# Antibody variants against a SPOR domain-containing protein

The target is a SPOR domain-containing protein from Micrococcales, possibly just one domain of it.

Target sequence: MTMTTPKRSTEASLARSSIQWTIVQAGLWVGKANGEFAGMIEAHGDAGFSATTHRAKYLGSFPTVEAAKASFER

Starting antibody Fv, numbered sequentially along each chain: VH: QVQLVQSGAEVKKPGASVKVSCKASGYTFTNYFINWMRQAPGQGLEWMGWIFPNFAFTKYADKFQGRVTFTLDTSISTAYMELSRLRSDDTAVYYCARLKGLTSEFDYWGQGTLVTVSS VL: DVVMTQSPLSLPVTLGQPASISCRSSQSLNEKNPSLFLHWYLQKPGQSPQLLIYKLSNRFSGVPDRFSGSGSGTDFTLKISRVEAEDVGVYYCMQSQFAPYTFGQGTKLEIK

In silico complex, binder last:
């Protein structure tokens, strides 16, 4: 009798990383995943971009909005 | 002309509930959080939580979790705070305030609503 | 929770003289210099709080330039260069970096 190792699914990983970001006003992005609030990014001019999750966890401040968006993928 | 106008003062017995309204004007209601604070007589300010009108997302401070509920009527740009199982130490002025982003400042405040809980 | 500690709690000041209010946080607020998450409010007698200084050092609309904010890390200061009668009230610092958002105990400024 032979046991096979389950294959890792990349489809679940892609679904988890699909946060849709919408600018709701200048300098403010709202992220949604599956219709649910995932978090927010706020611009601070020269001081960069703050990222906060839907549970109000501060993820940090980042030099670009792209880096702030990426912070939600951990 | 940003304005937040709150409902009038309330007098309640211990064990009752209170619902305070906060009507917003002069801006796009769904673009900003509404936060709730309270201030006991002669005391400082205490944050109670927020609601985001866009999708009615809420966060409650742990101290109030299970007793407070934030709701909305977006058709009239109004937020509500309901506090249940009132105690005498819930006597305070309750404020709504506007917040742009989760790490921002409270830029405009309502005039406050006195809730008195007396046995 | 981040505890914000103000001093002094009572501040009698002679008209036209400077005033200084200290605010200390139990954790560093300074992700970047200057701190973006430290704000000051004034509650005049019988009124709701009003925004005074935001993001450490920015005056809100209509706030006179005699008000200034500074600091970093855990230590923050609000200064009034020349106190006027309209400045009477309770001053609060607040941090917005970490939920729950927390205020200092307040500093009551009075004219002596």
């Amino acid at each position: 009798m032979t046991m096979t190792t389950p294959k890792r699914s990349t489809e679940a990983s892609l679904a988890r990383s699909s946060i849709q970001w919408t600018i709701v006003q200048a300098g403010l992005w709202v992220g949604k995943a599956n219709g649910e609030f995932a978090g927010m990014i706020e611009a601070h001019g020269d001081a960069g971009f703050s990222a906060t999750t839907h549970r109000a966890k501060y993820l940090g401040s980042f030099p670009t909005v792209e880096a702030a968006k990426a912070s939600f993928e951990r | 002309q940003v304005q937040l106008v709150q409902s009038g003062a309330e007098v309640k017995k211990p064990g009752a509930s209170v619902k305070v309204s906060c009507k917003a004007s002069g801006y796009t209601f769904t673009n900003y959080f509404i936060n709730w604070m309270r201030q006991a007589p002669g005391q400082g300010l205490e944050w109670m939580g927020w609601i985001f009108p866009n999708f009615a997302f809420t966060k409650y401070a742990d101290k109030f979790q299970g007793r407070v509920t934030f709701t909305l009527d977006t058709s009239i740009s109004t937020a509500y705070m309901e506090l249940s199982r009132l105690r005498s130490d819930d006597t305070a002025v309750y404020y709504c305030a506007r917040l742009k982003g989760l790490t921002s400042e409270f830029d405009y405040w309502g005039q406050g609503t006195l809730v008195t809980v007396s046995s | 929770d981040v505890v914000m500690t103000q001093s002094p709690l009572s501040l009698p000041v002679t008209l036209g003289q400077p005033a200084s209010i200290s605010c200390r946080s139990s954790q560093s607020l300074n992700e970047k210099n200057p701190s973006l998450f430290l704000h000051w409010y004034l509650q005049k007698p019988g009124q709701s709080p009003q925004l005074l200084i935001y993001k450490l050092s920015n005056r809100f609309s209509g706030v006179p330039d005699r008000f200034s904010g500074s600091g970093s890390g855990t230590d923050f200061t609000l200064k009034i260069s020349r106190v006027e009668a309209e400045d009477v009230g309770v001053y609060y610092c607040m941090q917005s970096q970490f939920a729950p958002y927390t205020f200092g105990q307040g500093t009551k400024l009075e004219i002596k």

All structures and binding outcomes here are computed predictions, with no experiment behind them.

## Heavy Tyr32Leu + Phe52Thr + Phe55Thr

Do these three mutations make the binder–target association less stable?

Result: Yes, predicted association weakens, so the starting design remains the running best. Originally, heavy Tyr32 hydrogen-bonds and packs with target Gln25, heavy Phe52 rests on target Val30 and Met40, and heavy Phe55 meets target Lys32. The variant cannot be placed reliably on the target. Lost aromatic surface is a plausible cause, though no single mutation can be blamed.

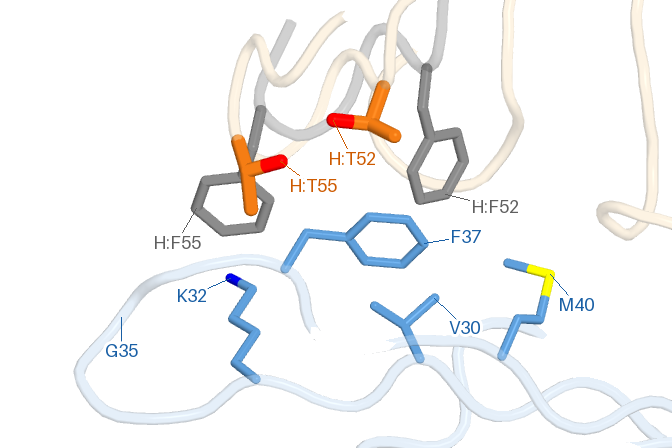
Heavy Phe52Thr + Phe55Thr, with old side chains gray, new ones orange, and target residues including Val30, Lys32 and Met40 blue. In every panel, a dashed line is a polar contact in that particular model; some don't hold up in repeat predictions, and the text doesn't count them.

## Light Lys32Gly

What is the likely effect of light Lys32Gly?

Result: Likely a loss in binding, and the lysine stays. It only grazes target Ser61, yet the glycine variant has no dependable binding position. So faint a contact does not explain the loss; glycine may make CDR-L1 too flexible.

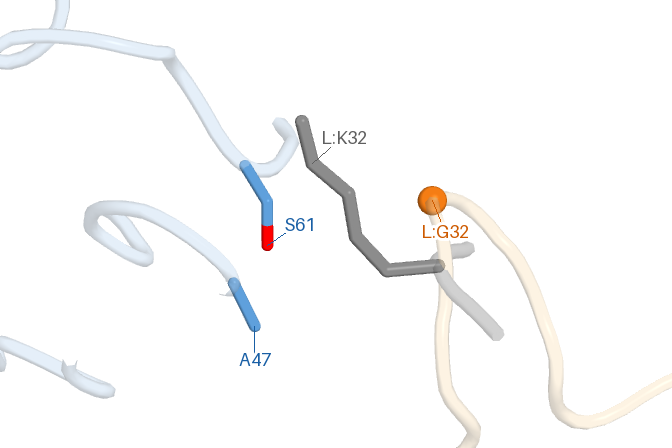
Light Lys32Gly overlaid on the earlier design's pose, near target Ala47 and Ser61.

## Light Phe98Asp

Is light Phe98Asp a good or bad idea for binding?

Result: A good idea: predicted affinity rises sharply, making this the running best. The CDR-L3 phenylalanine lies against target Tyr58, whereas aspartate hydrogen-bonds to that residue's backbone and packs against target Lys57. New backbone hydrogen bonds run from light Ala99 to target Ala56 and from heavy Thr103 to target Glu42, although the threonine loses its bond to target Ser50. A small, negative side chain probably suits a target loop offering a lysine and accessible backbone.

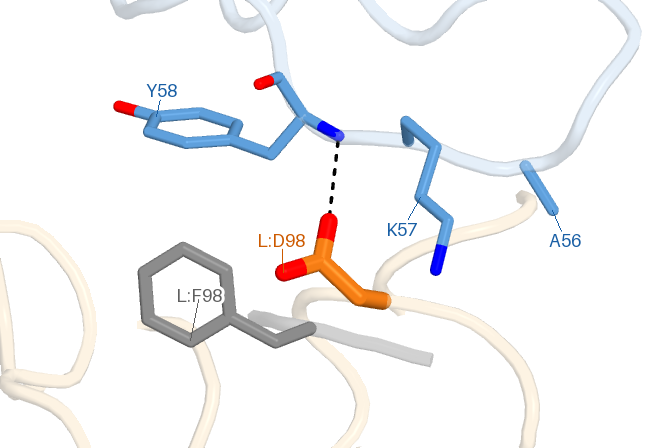
Light Phe98Asp beside target Ala56, Lys57 and Tyr58.

## Heavy Lys100Thr + heavy Leu102Trp + light Asp98Leu

Is it true that this combination would leave binding unaffected?

Result: No, predicted binding drops steeply, and none of it is kept. Beforehand, heavy Lys100 touches target Gln25, heavy Leu102 sits against target Phe37, Met40 and Thr52, and light Asp98 bonds to the backbone of target Tyr58. Afterward, no convincing complex emerges. Leucine cannot make the aspartate's side-chain bond and tryptophan may crowd its site, but the effects cannot be separated here.

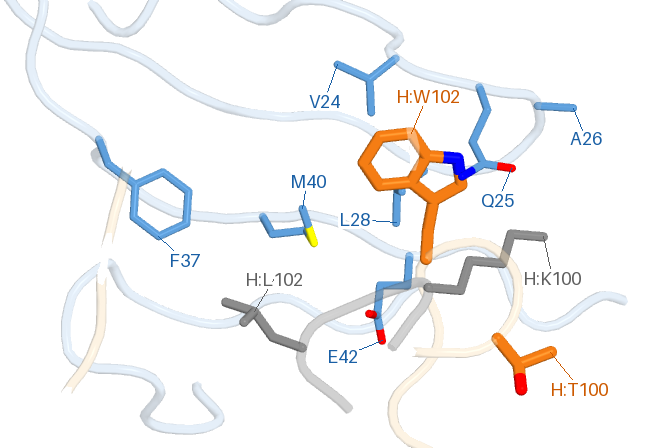
Heavy Leu102Trp + Lys100Thr overlaid on the earlier pose, near target Gln25, Phe37 and Met40.

## Heavy Phe57Ile + light Ala99Val + light Pro100Glu

Does this trio destabilize the association?

Result: Yes, the modelled association is less stable, and the variant is set aside. At heavy 57, isoleucine keeps contact with target Phe37 but gives up target Lys32 and Glu36. Light Val99 packs against target Ala56 but lacks alanine's backbone bonds to target Ala56 and Lys57, while light 100 makes no lasting contact either way. Heavy Trp50 also leaves target Phe37. New hydrogen bonds to target Gln25 and Ala26 apparently fail to compensate.

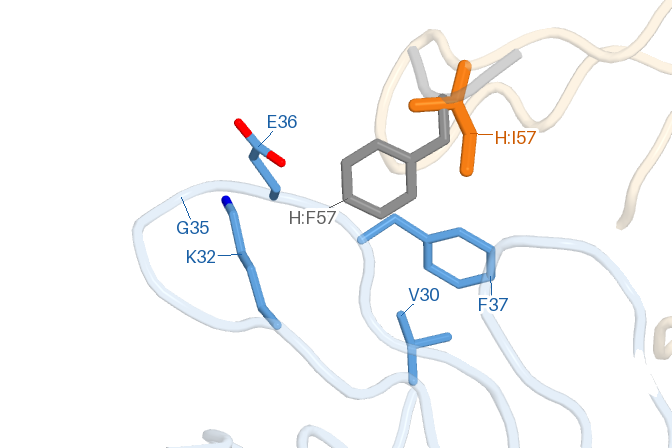
Heavy Phe57Ile near target Lys32, Glu36 and Phe37.

## Light Gln97Asp

What is light Gln97Asp likely to do?

Result: Likely a large loss in binding, so glutamine is retained. Glutamine leans on target Tyr58, while the shorter aspartate has no stable contact. Hydrogen bonds from light Asp98, light Ala99 and the heavy Thr103 backbone also vanish, suggesting that this position helps seat more than its own loop.

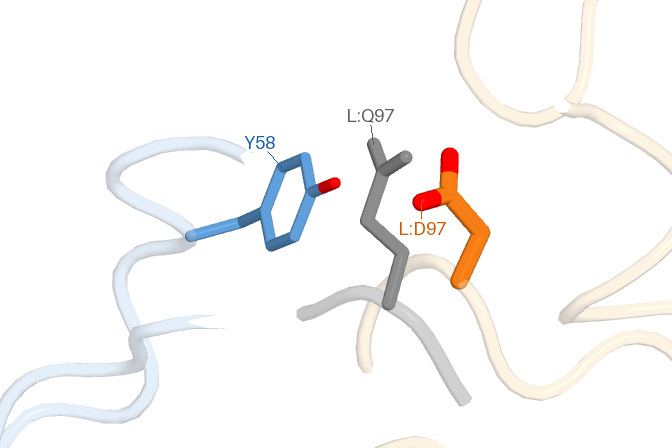
Light Gln97Asp beside target Tyr58.

## Heavy Phe57Ser

Heavy Phe57Ser: good or bad for binding?

Result: Good; predicted affinity rises, and serine joins light Asp98 in the running best. Phenylalanine spans target Lys32, Glu36 and Phe37, while serine touches only the last. Meanwhile, heavy Tyr32 regains its hydrogen bond and packing with target Gln25, and heavy Phe33 reaches target Phe37. Less bulk here in CDR-H2 may let those aromatic residues settle more closely.

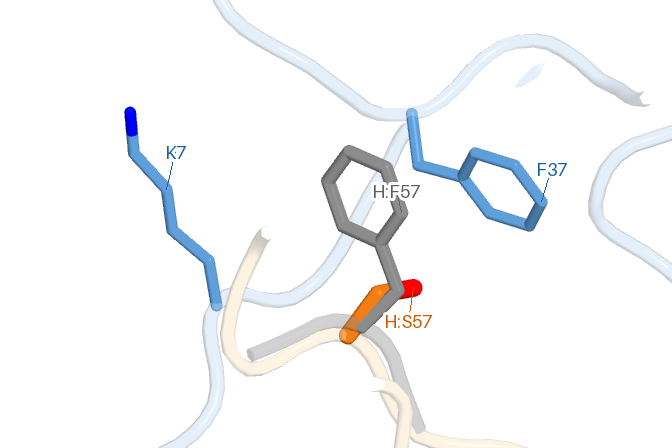
Heavy Phe57Ser near target Lys7 and Phe37, with the old binder overlaid on the new pose.

## Heavy Lys100Arg + Gly101Tyr + Leu102Phe

Would these CDR-H3 mutations leave binding unaffected?

Result: No, computed binding falls sharply, and the running best stands. Locally, contacts grow. Heavy Arg100 bonds to the backbone of target Ala26, and heavy Tyr101 packs against target Leu28, Met40, Glu42 and His44, where glycine makes little contact. Heavy Phe102 trades target Met40 for target Thr53, His54 and Ala56. However, heavy Asn31, Trp50 and Phe52 lose contacts with target Gln25, Phe37 and Met40, respectively. The bulkier loop may gain its contacts by displacing the other heavy loops.

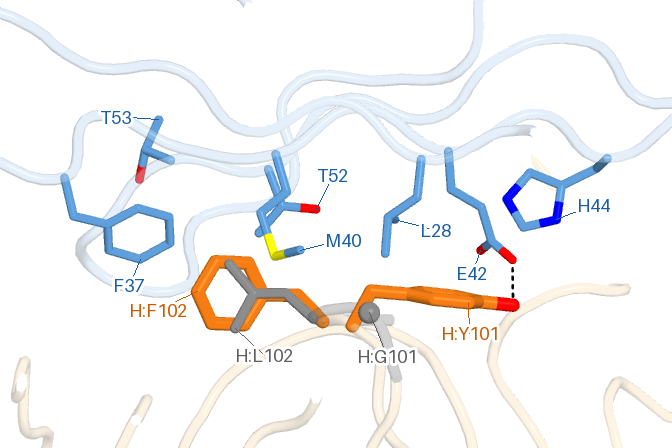
Heavy Leu102Phe + Gly101Tyr among target Leu28, Phe37, Met40, Glu42 and Thr52.

## Heavy Leu102Thr

Does heavy Leu102Thr make the association less stable?

Result: Yes, predicted stability declines, so leucine stays. Threonine hydrogen-bonds to target Thr52 but forfeits leucine's packing against target Phe37, Met40 and Thr52. A polar bond seems a poor exchange for covering this largely hydrophobic patch.

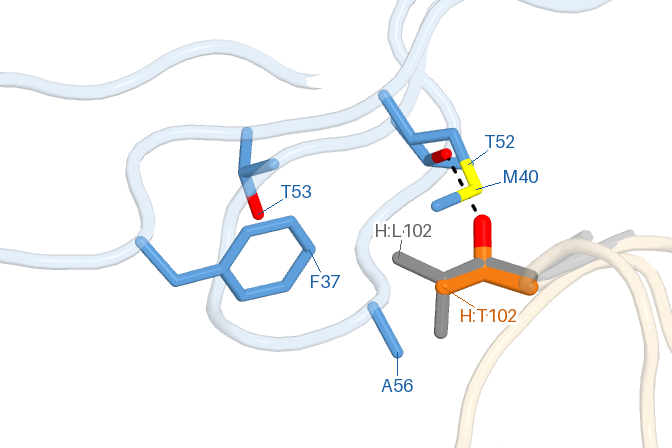
Heavy Leu102Thr near target Phe37, Met40 and Thr52.

## Heavy Lys100Asn

What effect is expected from heavy Lys100Asn?

Result: Likely a severe loss in binding, and the mutation is dropped. Lysine only brushes target Gln25, Ala26, Leu28 and Met40, yet with asparagine the antibody has no well-defined placement. Those contacts do not explain so large a loss; lysine's length or charge may support the shape of CDR-H3.

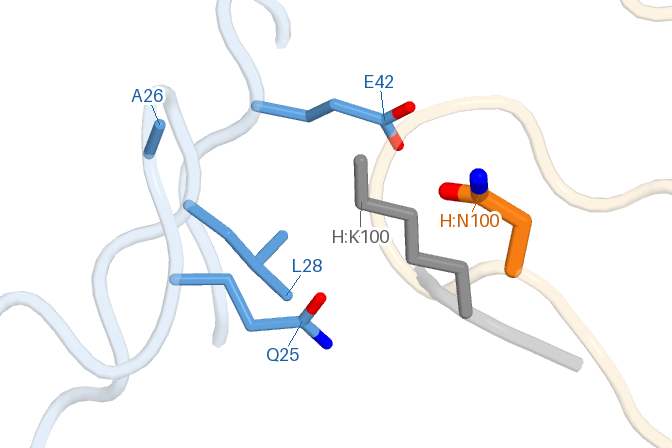
Heavy Lys100Asn overlaid on the earlier pose, near target Gln25, Ala26, Leu28 and Glu42.

## Light Gln97Lys

Is light Gln97Lys a good or bad idea?

Result: Neither, really. Predicted binding holds steady, and the running best keeps glutamine. Both side chains lie against target Tyr58. Given the aspartate result, the position seems to need reach, an absence of negative charge, or both.

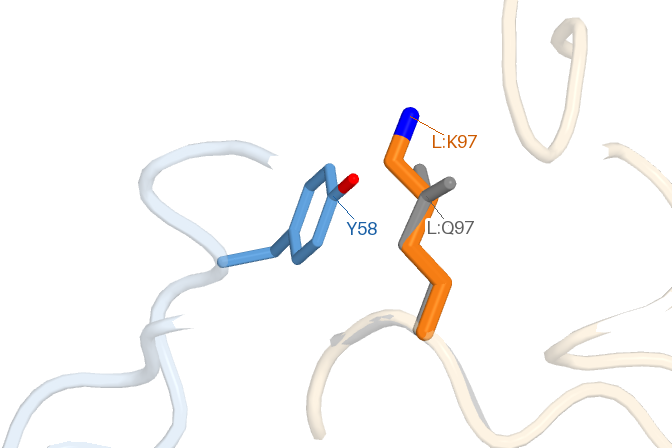
Light Gln97Lys beside target Tyr58.

## Heavy Ala56Ser

Is it true that heavy Ala56Ser would leave binding unaffected?

Result: Yes, modelled binding is essentially unchanged, and alanine stays. Neither residue holds a contact with the target, so the added hydroxyl probably has little to offer.

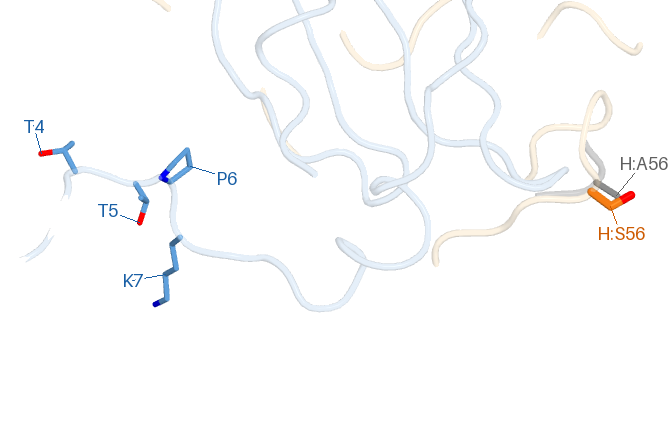
Heavy Ala56Ser with target Thr4, Thr5, Pro6 and Lys7.

## Heavy Phe33Leu

Does heavy Phe33Leu weaken the association?

Result: No, predicted stability is about the same, and the running best is unchanged. Phenylalanine touches target Phe37 and Met40, while leucine keeps only the methionine contact. A hydrophobic side chain appears sufficient here, even without a ring.

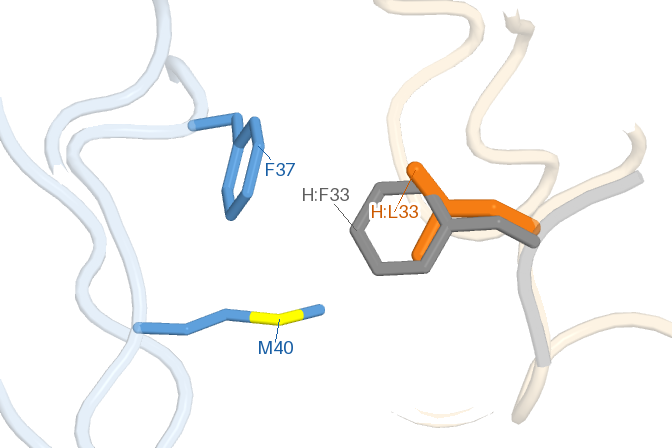
Heavy Phe33Leu beside target Phe37 and Met40.

## Heavy Phe55Tyr

What is the likely effect of heavy Phe55Tyr?

Result: Likely a loss in binding, so phenylalanine remains. Tyrosine preserves packing with target Val30, Lys32 and Phe37 but loses target Glu36. Elsewhere, light Asn30 gains a hydrogen bond to target Tyr58. The added hydroxyl finds no bonding partner on the target and may be costly to accommodate.

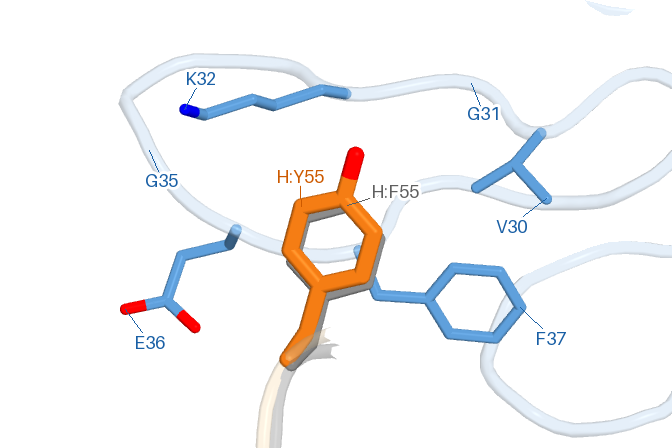
Heavy Phe55Tyr near target Val30, Lys32, Glu36 and Phe37.

## Light Ala99Val

Light Ala99Val on its own: good idea or bad?

Result: Bad; predicted binding drops, and alanine is kept. Valine packs against target Ala56 in place of alanine's backbone-to-backbone hydrogen bond. Light Asp98 also loses its bond to target Tyr58, and heavy Trp50 leaves target Phe37. The branched side chain probably holds the backbones apart, which may also contribute to the loss in the earlier triple variant containing it.

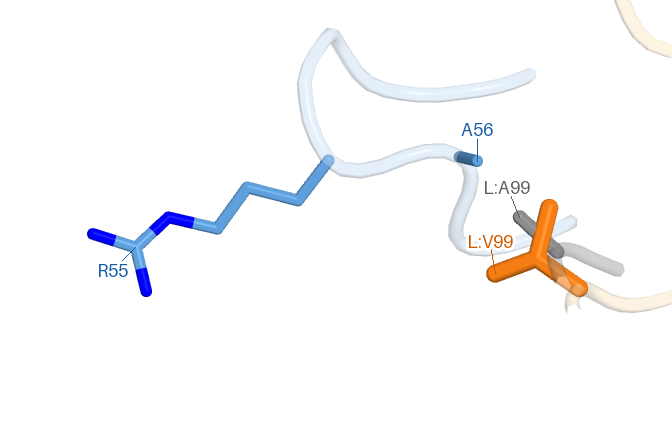
Light Ala99Val beside target Arg55 and Ala56.

## Heavy Asn31Gln

Would binding be unaffected by heavy Asn31Gln?

Result: Yes, predicted binding is essentially the same, and asparagine stays. Both residues hydrogen-bond to target Gln25 through their own backbone, which may explain the tolerance. Glutamine adds packing there to no evident benefit.

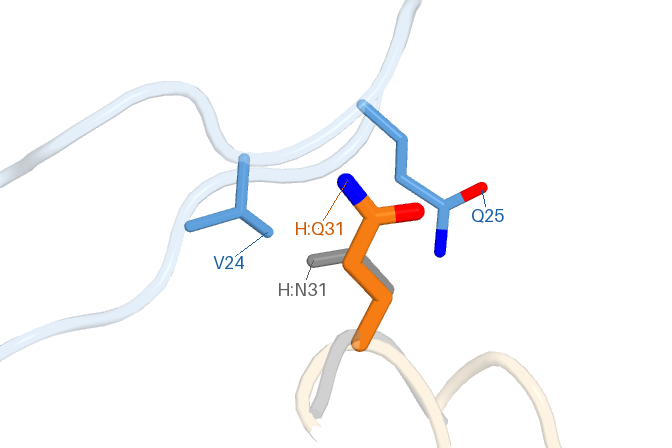
Heavy Asn31Gln beside target Val24 and Gln25.

## Heavy Ala56Gln

Does heavy Ala56Gln make the complex less stable?

Result: No, computed stability is about level, and the mutation is not carried forward. Like alanine and serine, glutamine finds no persistent partner on the target. Light Leu36 loses contact with target Ala47, apparently at little cost.

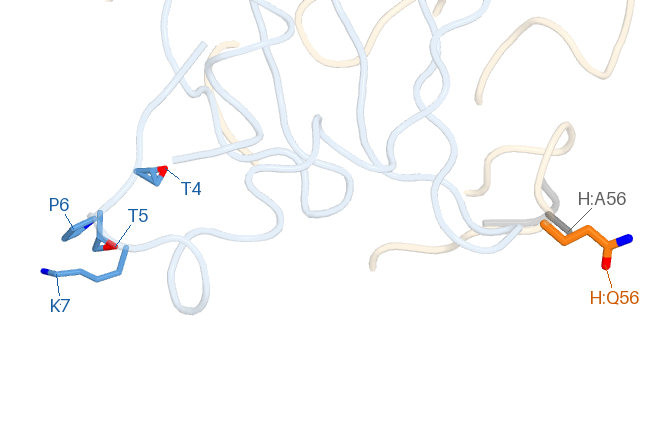
Heavy Ala56Gln with target Thr4, Thr5, Pro6 and Lys7.

## Heavy Asn54Leu + light Glu31Leu + light Lys55Leu

What are these three leucines likely to do?

Result: Likely a gain in binding, and the variant becomes the running best. Heavy 54 shifts its glancing contact from target Val24 to target Val30, and light 31 loses a faint touch on target Tyr58. Light 55 gives up a salt bridge with target Glu42 and merely skims target His44. Elsewhere, the heavy Leu102 backbone bonds to target Glu42, and light Phe37 packs against target His44. The benefit therefore looks indirect, and no one mutation can take the credit.

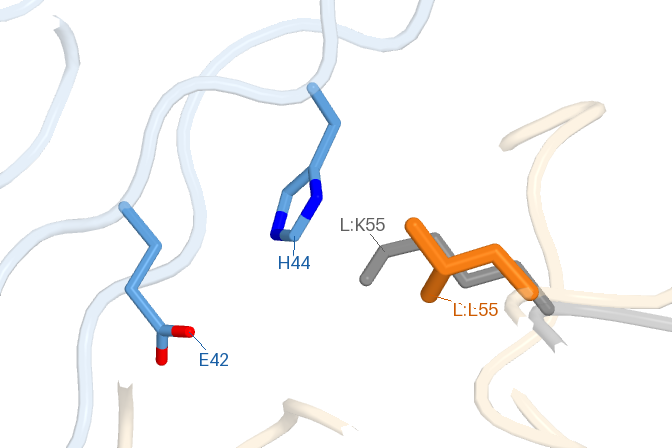
Light Lys55Leu near target Glu42 and His44.

## What this target wants from a binder

The overall best carries heavy Asn54Leu + Phe57Ser and light Glu31Leu + Lys55Leu + Phe98Asp. It is predicted to bind far better than the starting design, with a confidently modelled interface.

Final sequence: VH: QVQLVQSGAEVKKPGASVKVSCKASGYTFTNYFINWMRQAPGQGLEWMGWIFPLFASTKYADKFQGRVTFTLDTSISTAYMELSRLRSDDTAVYYCARLKGLTSEFDYWGQGTLVTVSS VL: DVVMTQSPLSLPVTLGQPASISCRSSQSLNLKNPSLFLHWYLQKPGQSPQLLIYLLSNRFSGVPDRFSGSGSGTDFTLKISRVEAEDVGVYYCMQSQDAPYTFGQGTKLEIK

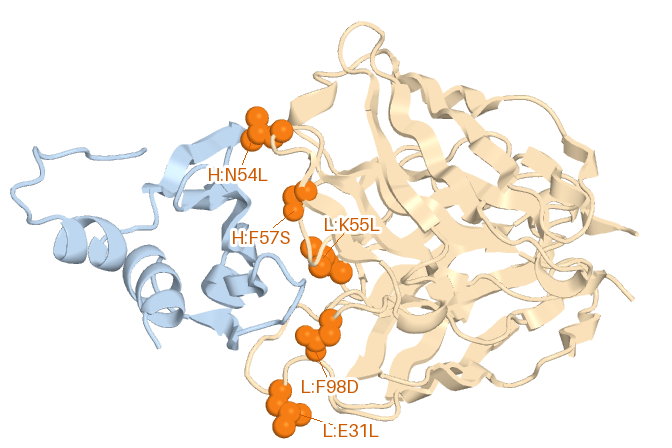
The final complex, with the target pale blue, the binder pale orange, and side chains that differ from the start as orange spheres.

The predictions favor hydrophobic cover over target Val30, Phe37 and Met40, supplied by heavy Phe33, Trp50, Phe52, Phe55 and Leu102, with a small serine at heavy 57. Hydrogen bonds complete the heavy chain's share: heavy Asn31 and Tyr32 engage target Gln25, while heavy Leu102, Thr103 and Ser104 engage target Glu42. Heavy 100 does best as lysine, despite its modest contacts.

Along target Ala56 to Tyr58, the predictions favor a long glutamine or lysine at light 97, a hydrogen-bonding aspartate at light 98 and a small alanine at light 99. The leucines at heavy 54, light 31 and light 55 are supported only as a set. Heavy 31, 33 and 56 tolerate the substitutions tried.

The predictions argue against enlarging heavy 100 to 102 together, or trimming the rings at heavy 32, 52 and 55 together. They also disfavor heavy Phe55Tyr, Lys100Asn and Leu102Thr, and light Lys32Gly, Gln97Asp and Ala99Val. Extra contacts at one position appear to count for little when they cost the packing and backbone hydrogen bonds elsewhere.